Researcher: The target is a non-heme iron oxygenase ferredoxin subunit from a Chloroflexota bacterium, or possibly one domain of it: MPFSRPACQEPDCVFVPIALVEDLPPGERLFVHIDEWDVVLFNLDGQIFALEDRCTHAGRPIGEGEIEDGVLTCPYHGSRFDVRTGAVVAPPATEPLLAFPVRVVDGLIALGLPAF

The starting design is a 67-residue minibinder: MITIIYYRRRGNSERIVRFEYDADSGYYRVYVGDSDSDRFSVVAEFESDNPEAIREAIRELFKILKQ

The two are predicted to dock like this:
């Protein structure tokens, strides 16, 4: 079973408001740079997921990759990842994408970051 | 202070929106500028401890981002 790589454990995360759900409709993506990370957020069937926009195989941007059935394909070498968890689905990548916890409260999307 | 930079798409030079979140001062600031310069203008300021102000700041941010 693929394992995940969360950026922080939720009790220890600092949640930063970044968007409203209305700004990220299903099938859309949002690209942000925050602190040291490039992050891509996905709306997948009404749920918001956030992954580091950096393929773990060669470090190239991955957020523009094709998604099919919740699986993101890196456009450079074909590594595939589960959008919901960041887990590796297919090589050449061997490590999960960094995954950021997401909270949605009253339509406000907040991104979970490690405390400083 | 946390600075958030929003991109319409990952690509070459484009107008971006910069959003500053400062938990210590209790303010959000929304700036408009180019990704390659420090020429940003403040277009809105909101108190961070007011949920409606936070939503308004984000609405202004995305209004600019999507134009």
């Amino acid at each position: 079973m693929p394992f995940s790589r969360p950026a922080c454990q939720e009790p220890d995360c600092v949640f930063v408001p970044i968007a409203l759900v209305e700004d990220l409709p299903p099938g859309e993506r949002l690209f942000v740079h925050i602190d040291e990370w490039d992050v891509v957020l996905f709306n997948l069937d009404g749920q918001i997921f956030a992954l580091e926009d950096r393929c773990t195989h060669a470090g190239r941007p991955i957020g523009e990759g094709e998604i099919e059935d919740g699986v993101l394909t890196c456009p450079y070498h074909g590594s595939r990842f589960d959008v919901r968890t960041g887990a590796v689905v297919a090589p050449p990548a061997t490590e999960p994408l960094l995954a950021f916890p997401v909270r949605v409260v009253d339509g406000l999307i907040a991104l979970g970051l490690p405390a400083f | 202070m946390i600075t958030i930079i929003y991109y319409r798409r990952r690509g070459n030079s484009e107008r971006i929106v910069r959003f500053e979140y400062d938990a210590d001062s209790g303010y959000y600031r929304v700036y408009v500028g180019d990704s390659d310069s420090d020429r940003f203008s403040v277009v809105a300021e909101f108190e961070s401890d007011n949920p409606e102000a936070i939503r308004e700041a984000i609405r202004e941010l995305f209004k600019i981002l999507k134009q």

How does it sit?

Modeller: The structures and binding effects here are all computed, not measured. The binder's first strand pairs with a target strand, with backbone hydrogen bonds from Ile5 to target His33 and from Tyr7 to target Phe31. Binder Ile2, Ile4 and Tyr6 pack against neighboring hydrophobic residues. The binder's helix lays Ile54, Ile58 and Phe62 across a patch that includes target Pro17 through Leu20, Leu30 and Leu108. This design is our initial baseline.

Researcher: The first candidate changes binder Arg59 to Asn and Lys66 to Ile. What do those helix residues touch, and what happens?

Modeller: Arg59 rests on target Leu20 and forms a salt bridge with target Glu22, while Lys66 hydrogen-bonds to the backbone of target Asp23. Computed binding goes down sharply, and no reliable pose emerges. Removing two positive charges beside acidic residues may be responsible, but their effects cannot be separated.

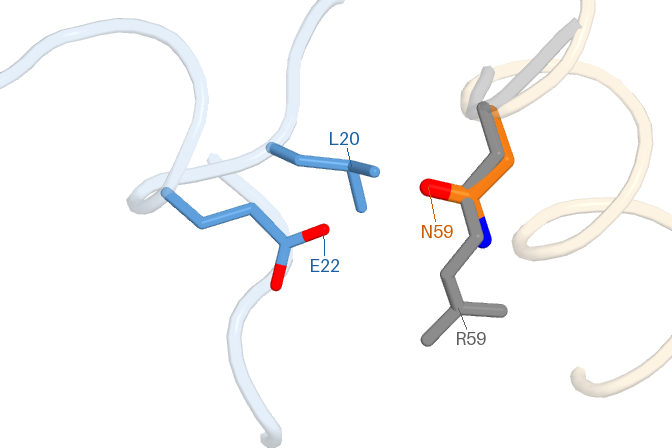
Binder Arg59 to Asn near target Leu20 and Glu22, with the old side chain gray, the new one orange and target residues blue. Only one of the repeated predictions is pictured each time, with dashes for its possible hydrogen bonds; the description keeps to bonds found in a majority of the models.

Researcher: What about binder Ile5 to Asp with Arg10 to Lys? Ile5 packs against target His33, and Arg10 grazes target Pro61 and Glu64.

Modeller: The pair is expected to help, and this becomes the baseline. Asp5 keeps the backbone bond to His33 without the packing, and Lys10 has no lasting contact. Binder Tyr6 gains target Leu30, while Arg59 loses its salt bridge. These contacts don't clearly explain the gain.

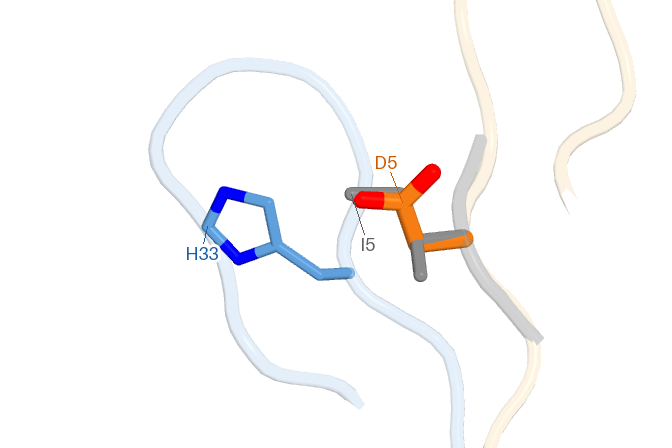
Binder Ile5 to Asp beside target His33.

Researcher: Next, binder Arg55 to His and Phe62 to Trp. Arg55 bonds to the backbone of target Asp106, and Phe62 sits against target Ala19, Asp23 and Leu30.

Modeller: They are predicted to destabilize the complex severely, leaving its arrangement uncertain. Histidine may be too short for that bond, or tryptophan too bulky for that space.

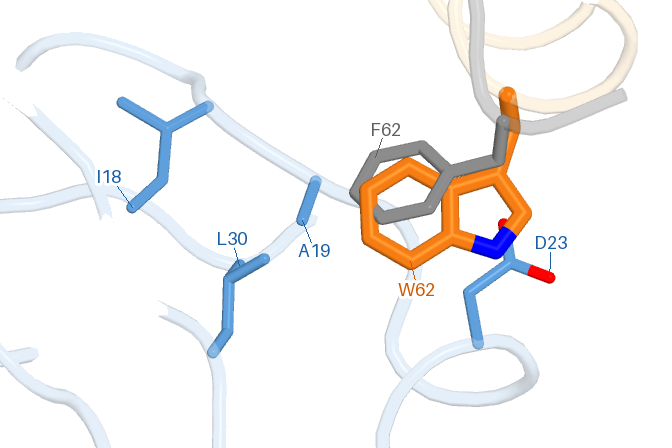
Binder Phe62 to Trp with target Ile18, Ala19, Asp23 and Leu30.

Researcher: Binder Ile58 lies over target Pro17, Ala19 and Leu20. How does Ile58 to Phe fare?

Modeller: Computed binding goes up, and the mutation joins the baseline. Phe58 keeps those contacts and adds target Ile18 and Leu108. The larger, flat ring probably covers this hydrophobic patch more completely. Elsewhere, binder Arg9 gains a salt bridge to target Asp53.

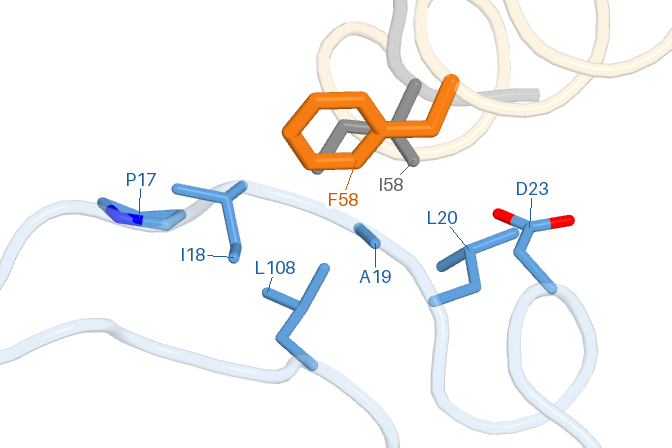
Binder Ile58 to Phe among target Pro17, Ile18, Ala19, Leu20 and Leu108.

Researcher: And binder Pro51 to Leu? That loop proline has no regular contact with the target.

Modeller: It is expected to hurt badly. Leu51 reaches target Leu108, but binder Arg55 loses that same partner, and binder Arg9 loses target Phe31 and Glu64. Proline restricts the backbone, so it may hold the loop in a shape that positions the helix.

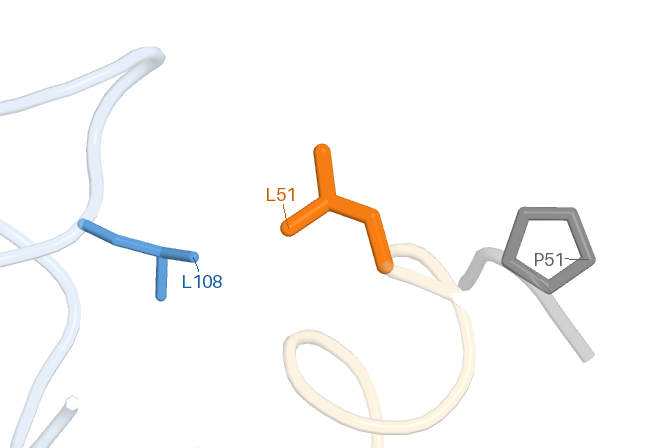
Binder Pro51 to Leu near target Leu108.

Researcher: Suppose binder Asp5 goes to Gln and Arg59 to Asn. Asp5 has its backbone bond to target His33, and Arg59 now only brushes target Leu20 and Glu22.

Modeller: Computed binding goes down steeply, with no dependable placement for the binder. Both candidates containing Asn59 behave this way. Asparagine is poorly suited to helices, which might matter, but each time another mutation accompanies it.

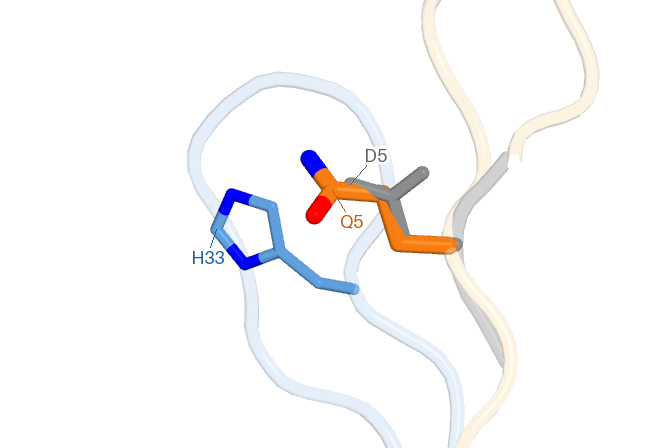
Binder Asp5 to Gln beside target His33.

Researcher: Now binder Tyr7 to Thr with Glu60 to Lys. Besides its backbone bond, Tyr7 packs along target Phe31, Val32 and His33. Glu60 has no stable target partner.

Modeller: This combination is predicted to destabilize the complex. Thr7 retains the backbone bond but not the packing, Lys60 finds no partner, and binder Arg9 loses contacts, including its salt bridge. The pair doesn't reveal which mutation is responsible.

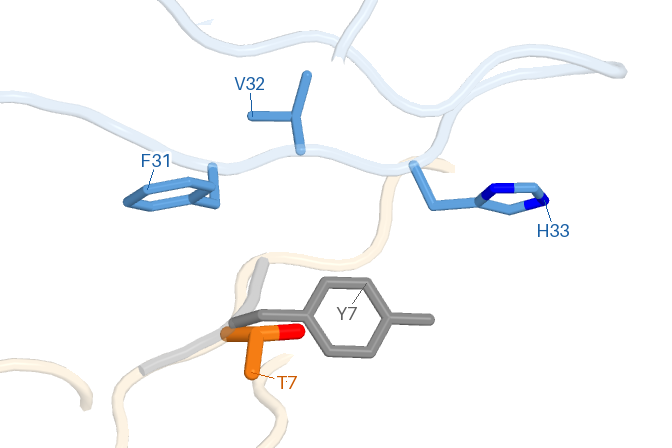
Binder Tyr7 to Thr alongside target Phe31, Val32 and His33.

Researcher: Binder Leu65, on the helix, just reaches target Leu30. What follows from Leu65 to Arg?

Modeller: The mutation is expected to hurt greatly, and the pose becomes unreliable. A charge may be unwelcome beside that hydrophobic surface, or the leucine may support the binder's own fold.

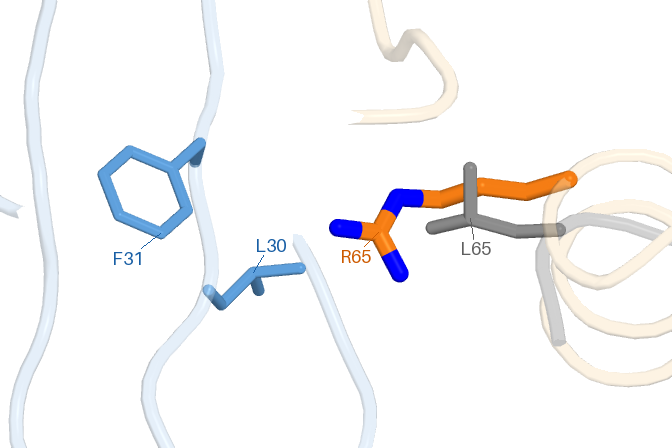
Binder Leu65 to Arg near target Leu30 and Phe31.

Researcher: Take binder Tyr21 to Ile and Lys66 to Arg. Tyr21, on the second strand, makes no consistent target contact. Lys66 bonds to the backbone of target Asp23 and now forms a salt bridge with target Glu28.

Modeller: Together they are predicted to stabilize the complex, and both enter the baseline. Ile21 packs against target Pro17, while Arg66 keeps the backbone bond without the salt bridge. Binder Ile2 also picks up target Phe116. Extra hydrophobic contact is a plausible reason, though neither mutation can take the credit alone.

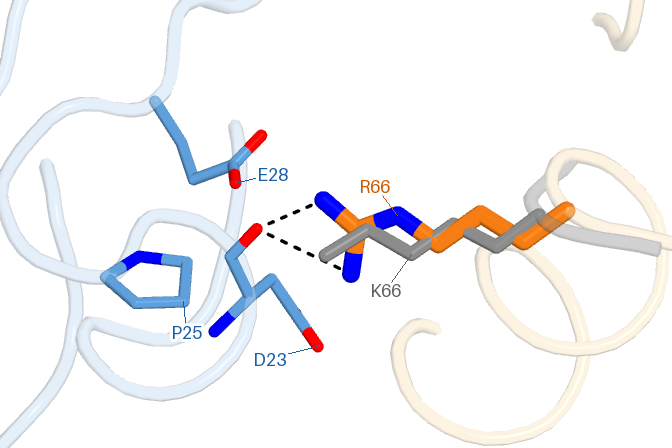
Binder Lys66 to Arg with target Asp23, Pro25 and Glu28.

Researcher: What if binder Tyr7 to Thr is combined with Pro51 to Leu? Tyr7 rests on target Phe31 and His33, and Pro51 still has no steady partner.

Modeller: Computed binding goes down a long way. Thr7 loses even its backbone bond to Phe31, Leu51 only skims target Leu108, and binder Ile21 leaves target Pro17. Given its earlier result alone, Leu51 is the likelier cause.

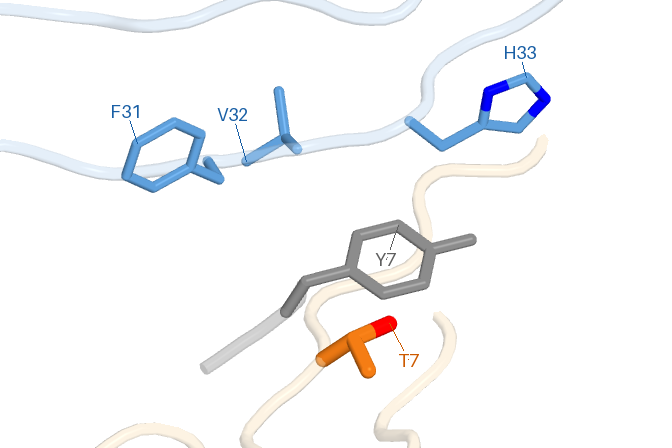
Binder Tyr7 to Thr next to target Phe31, Val32 and His33.

Researcher: On the binder's second strand, consider Val17 to Met and Phe19 to Leu. Val17 has no persistent target contact, and Phe19 lightly touches target Pro17.

Modeller: A large drop in computed binding follows. Neither new residue engages the target, binder Ile21 loses target Pro17, and binder Ile2 loses target Phe116. Perhaps the original side chains support the sheet that presents these residues.

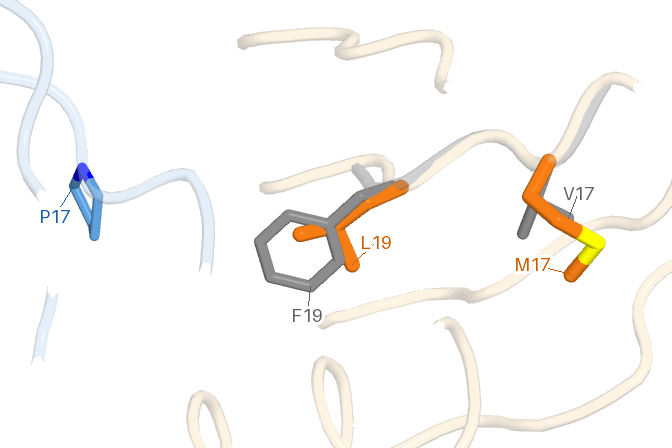
Binder Val17 to Met and Phe19 to Leu, with target Pro17.

Researcher: Binder Ile54 packs against target Leu108. What does Ile54 to Phe do?

Modeller: It is predicted to destabilize the complex considerably. Phe54 contacts target Pro17 instead, while binder Ile21 loses that proline and binder Ile2 loses target Val16. The ring may crowd an area already occupied by binder Ile21 and Phe58.

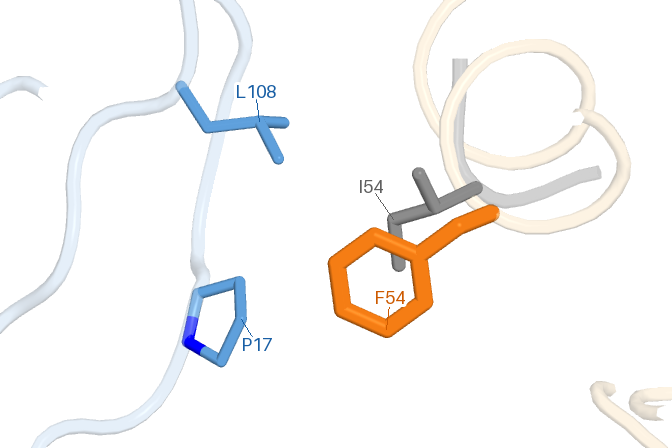
Binder Ile54 to Phe with target Pro17 and Leu108.

Researcher: How about binder Pro51 to Leu by itself on this baseline, where the proline again makes no firm contact?

Modeller: This is expected to hurt substantially. Leu51 grazes target Asp106 and Leu108, and binder Ile21 loses target Pro17. Binder Arg59 regains its salt bridge to target Glu22, but that doesn't compensate. The result again suggests a structural role for the proline.

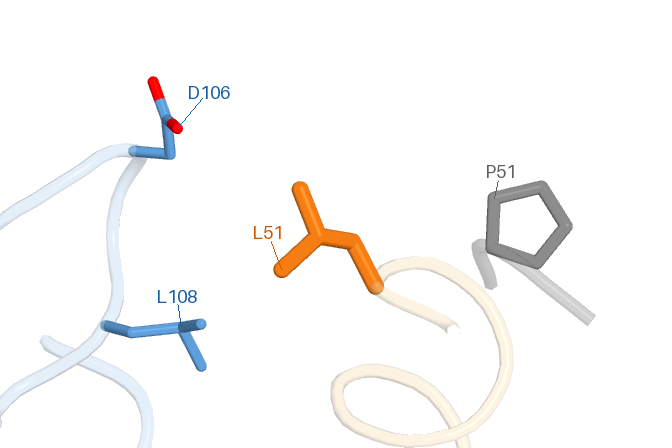
Binder Pro51 to Leu near target Asp106 and Leu108.

Researcher: And binder Tyr7 to Thr alone? The tyrosine has its backbone bond to target Phe31 and packs on that residue and target His33.

Modeller: Computed binding stays about level, so the baseline keeps Tyr7. Thr7 preserves the backbone bond and drops the packing. The ring seems dispensable here, and threonine suits strands. That points toward the accompanying mutations in the earlier pairs, although the Glu60 to Lys candidate had a different baseline.

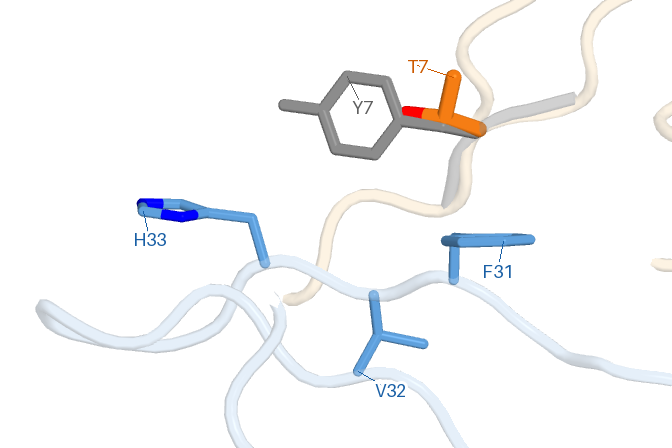
Binder Tyr7 to Thr facing target Phe31, Val32 and His33.

Researcher: Binder Arg66 hydrogen-bonds to the backbone of target Asp23. What is predicted for Arg66 to Phe?

Modeller: It is expected to hurt a great deal. Phe66 hardly reaches Asp23, and binder Ile2, Ile21 and Ile54 all lose contacts. Unlike lysine or arginine, phenylalanine has no side-chain hydrogen-bond donor, so this end of the helix probably loses its anchor.

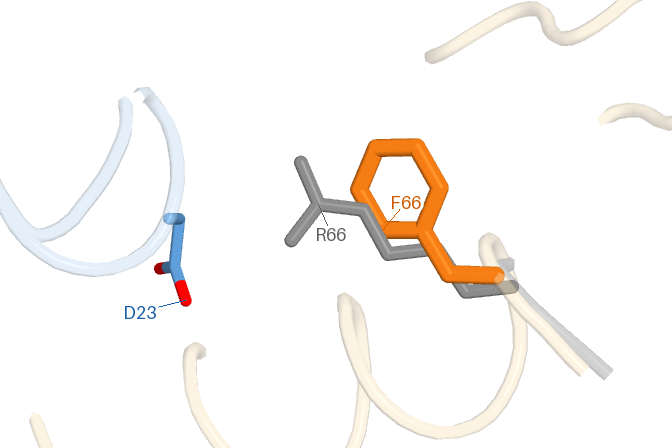
Binder Arg66 to Phe near target Asp23.

Researcher: Another candidate has binder Thr3 to Ile and Glu47 to Lys. Thr3 skims target His33, Ile34 and Asp35, and Glu47 has no regular partner there.

Modeller: They are expected neither to help nor to hurt appreciably, and aren't kept. Ile3 makes the same faint contacts and Lys47 forms no lasting ones, so both positions look peripheral.

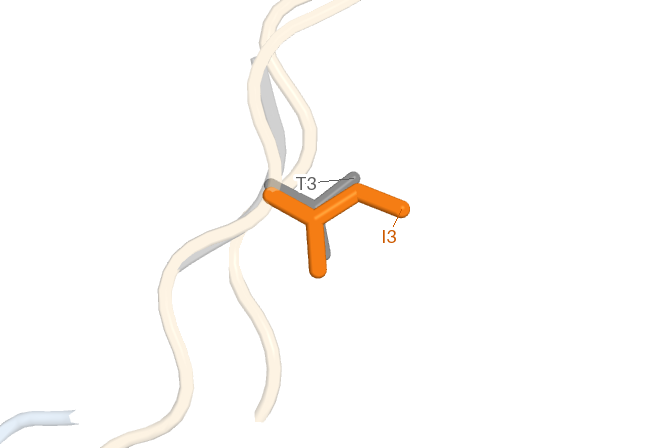
Binder Thr3 to Ile, with no target residue close enough to draw.

Researcher: What about binder Ser25 to Asn and Arg39 to Glu, both in loops with no sustained target contact?

Modeller: The predicted stability of the complex is essentially unchanged, and the baseline stands. Neither replacement engages the target, which probably explains why even a charge reversal is tolerated.

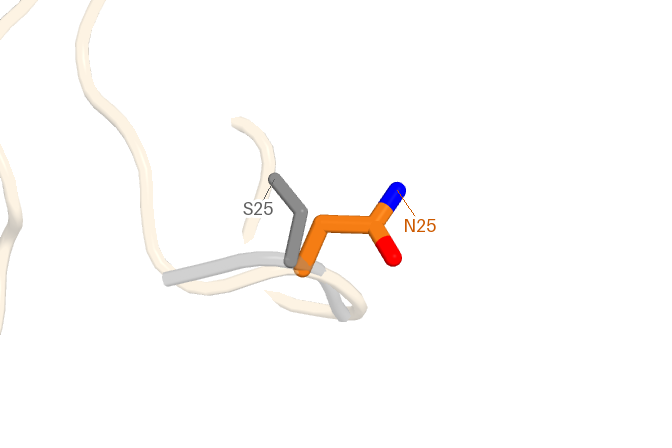
Binder Ser25 to Asn, with no target residue near enough to show.

Researcher: Binder Ile21 rests on target Pro17. What happens with Ile21 to Arg?

Modeller: Computed binding goes down markedly. Arg21 makes no steady contact, binder Ile2 loses target Phe116, and binder Ile54 loses target Leu108. A long, charged side chain is probably a poor match for the proline's nonpolar ring.

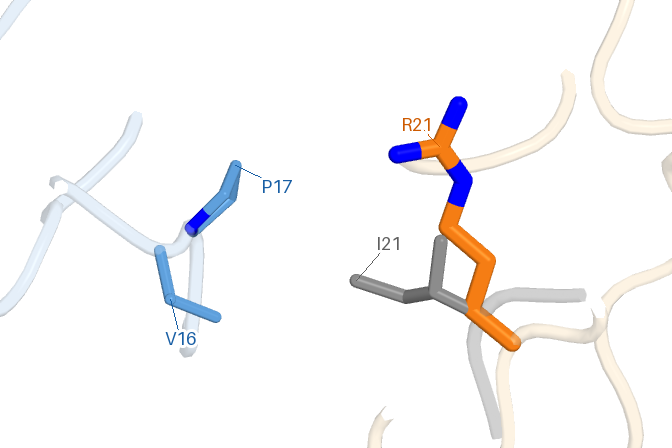
Binder Ile21 to Arg near target Val16 and Pro17.

Researcher: Which design comes out best overall?

Modeller: The one carrying Ile5 to Asp, Arg10 to Lys, Tyr21 to Ile, Ile58 to Phe and Lys66 to Arg. Its computed binding is far above the start's, and its interface is confidently predicted. Its sequence is: MITIDYYRRKGNSERIVRFEIDADSGYYRVYVGDSDSDRFSVVAEFESDNPEAIREAFRELFKILRQ

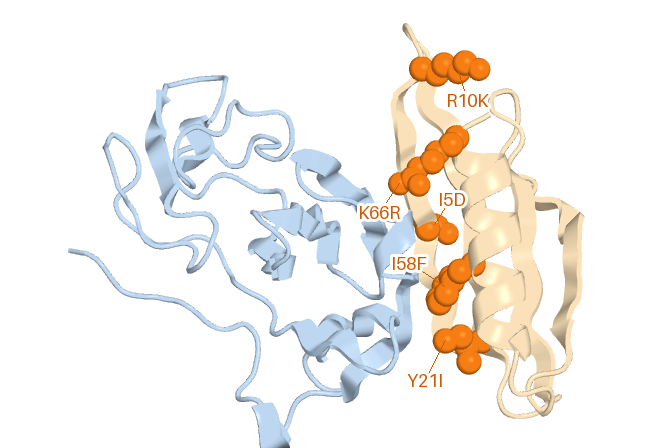
The final complex, with the target pale blue, the binder pale orange and side chains that differ from the start as orange spheres.

Researcher: So what does this target want from a binder?

Modeller: The predictions favor a strand paired with target Phe31 and His33 through the backbone at binder positions 7 and 5, where side-chain packing seems optional. Alongside, binder Ile2, Ile4 and Tyr6 supply hydrophobic contact, with Tyr6 also bonding to the backbone of target Ile18.

They also favor close coverage of target Pro17 through Leu20, Leu30 and Leu108, using phenylalanines at binder positions 58 and 62 and compact isoleucines at 21 and 54. At the edges, binder Arg55 and Arg66 provide long hydrogen-bond donors to the backbones of target Asp106 and Asp23.

In the binder, they argue against arginine at 21 or 65, phenylalanine at 54 or 66, and leucine in place of Pro51. Asn59, His55 with Trp62, and Met17 with Leu19 also look risky, though that evidence comes only from paired mutations.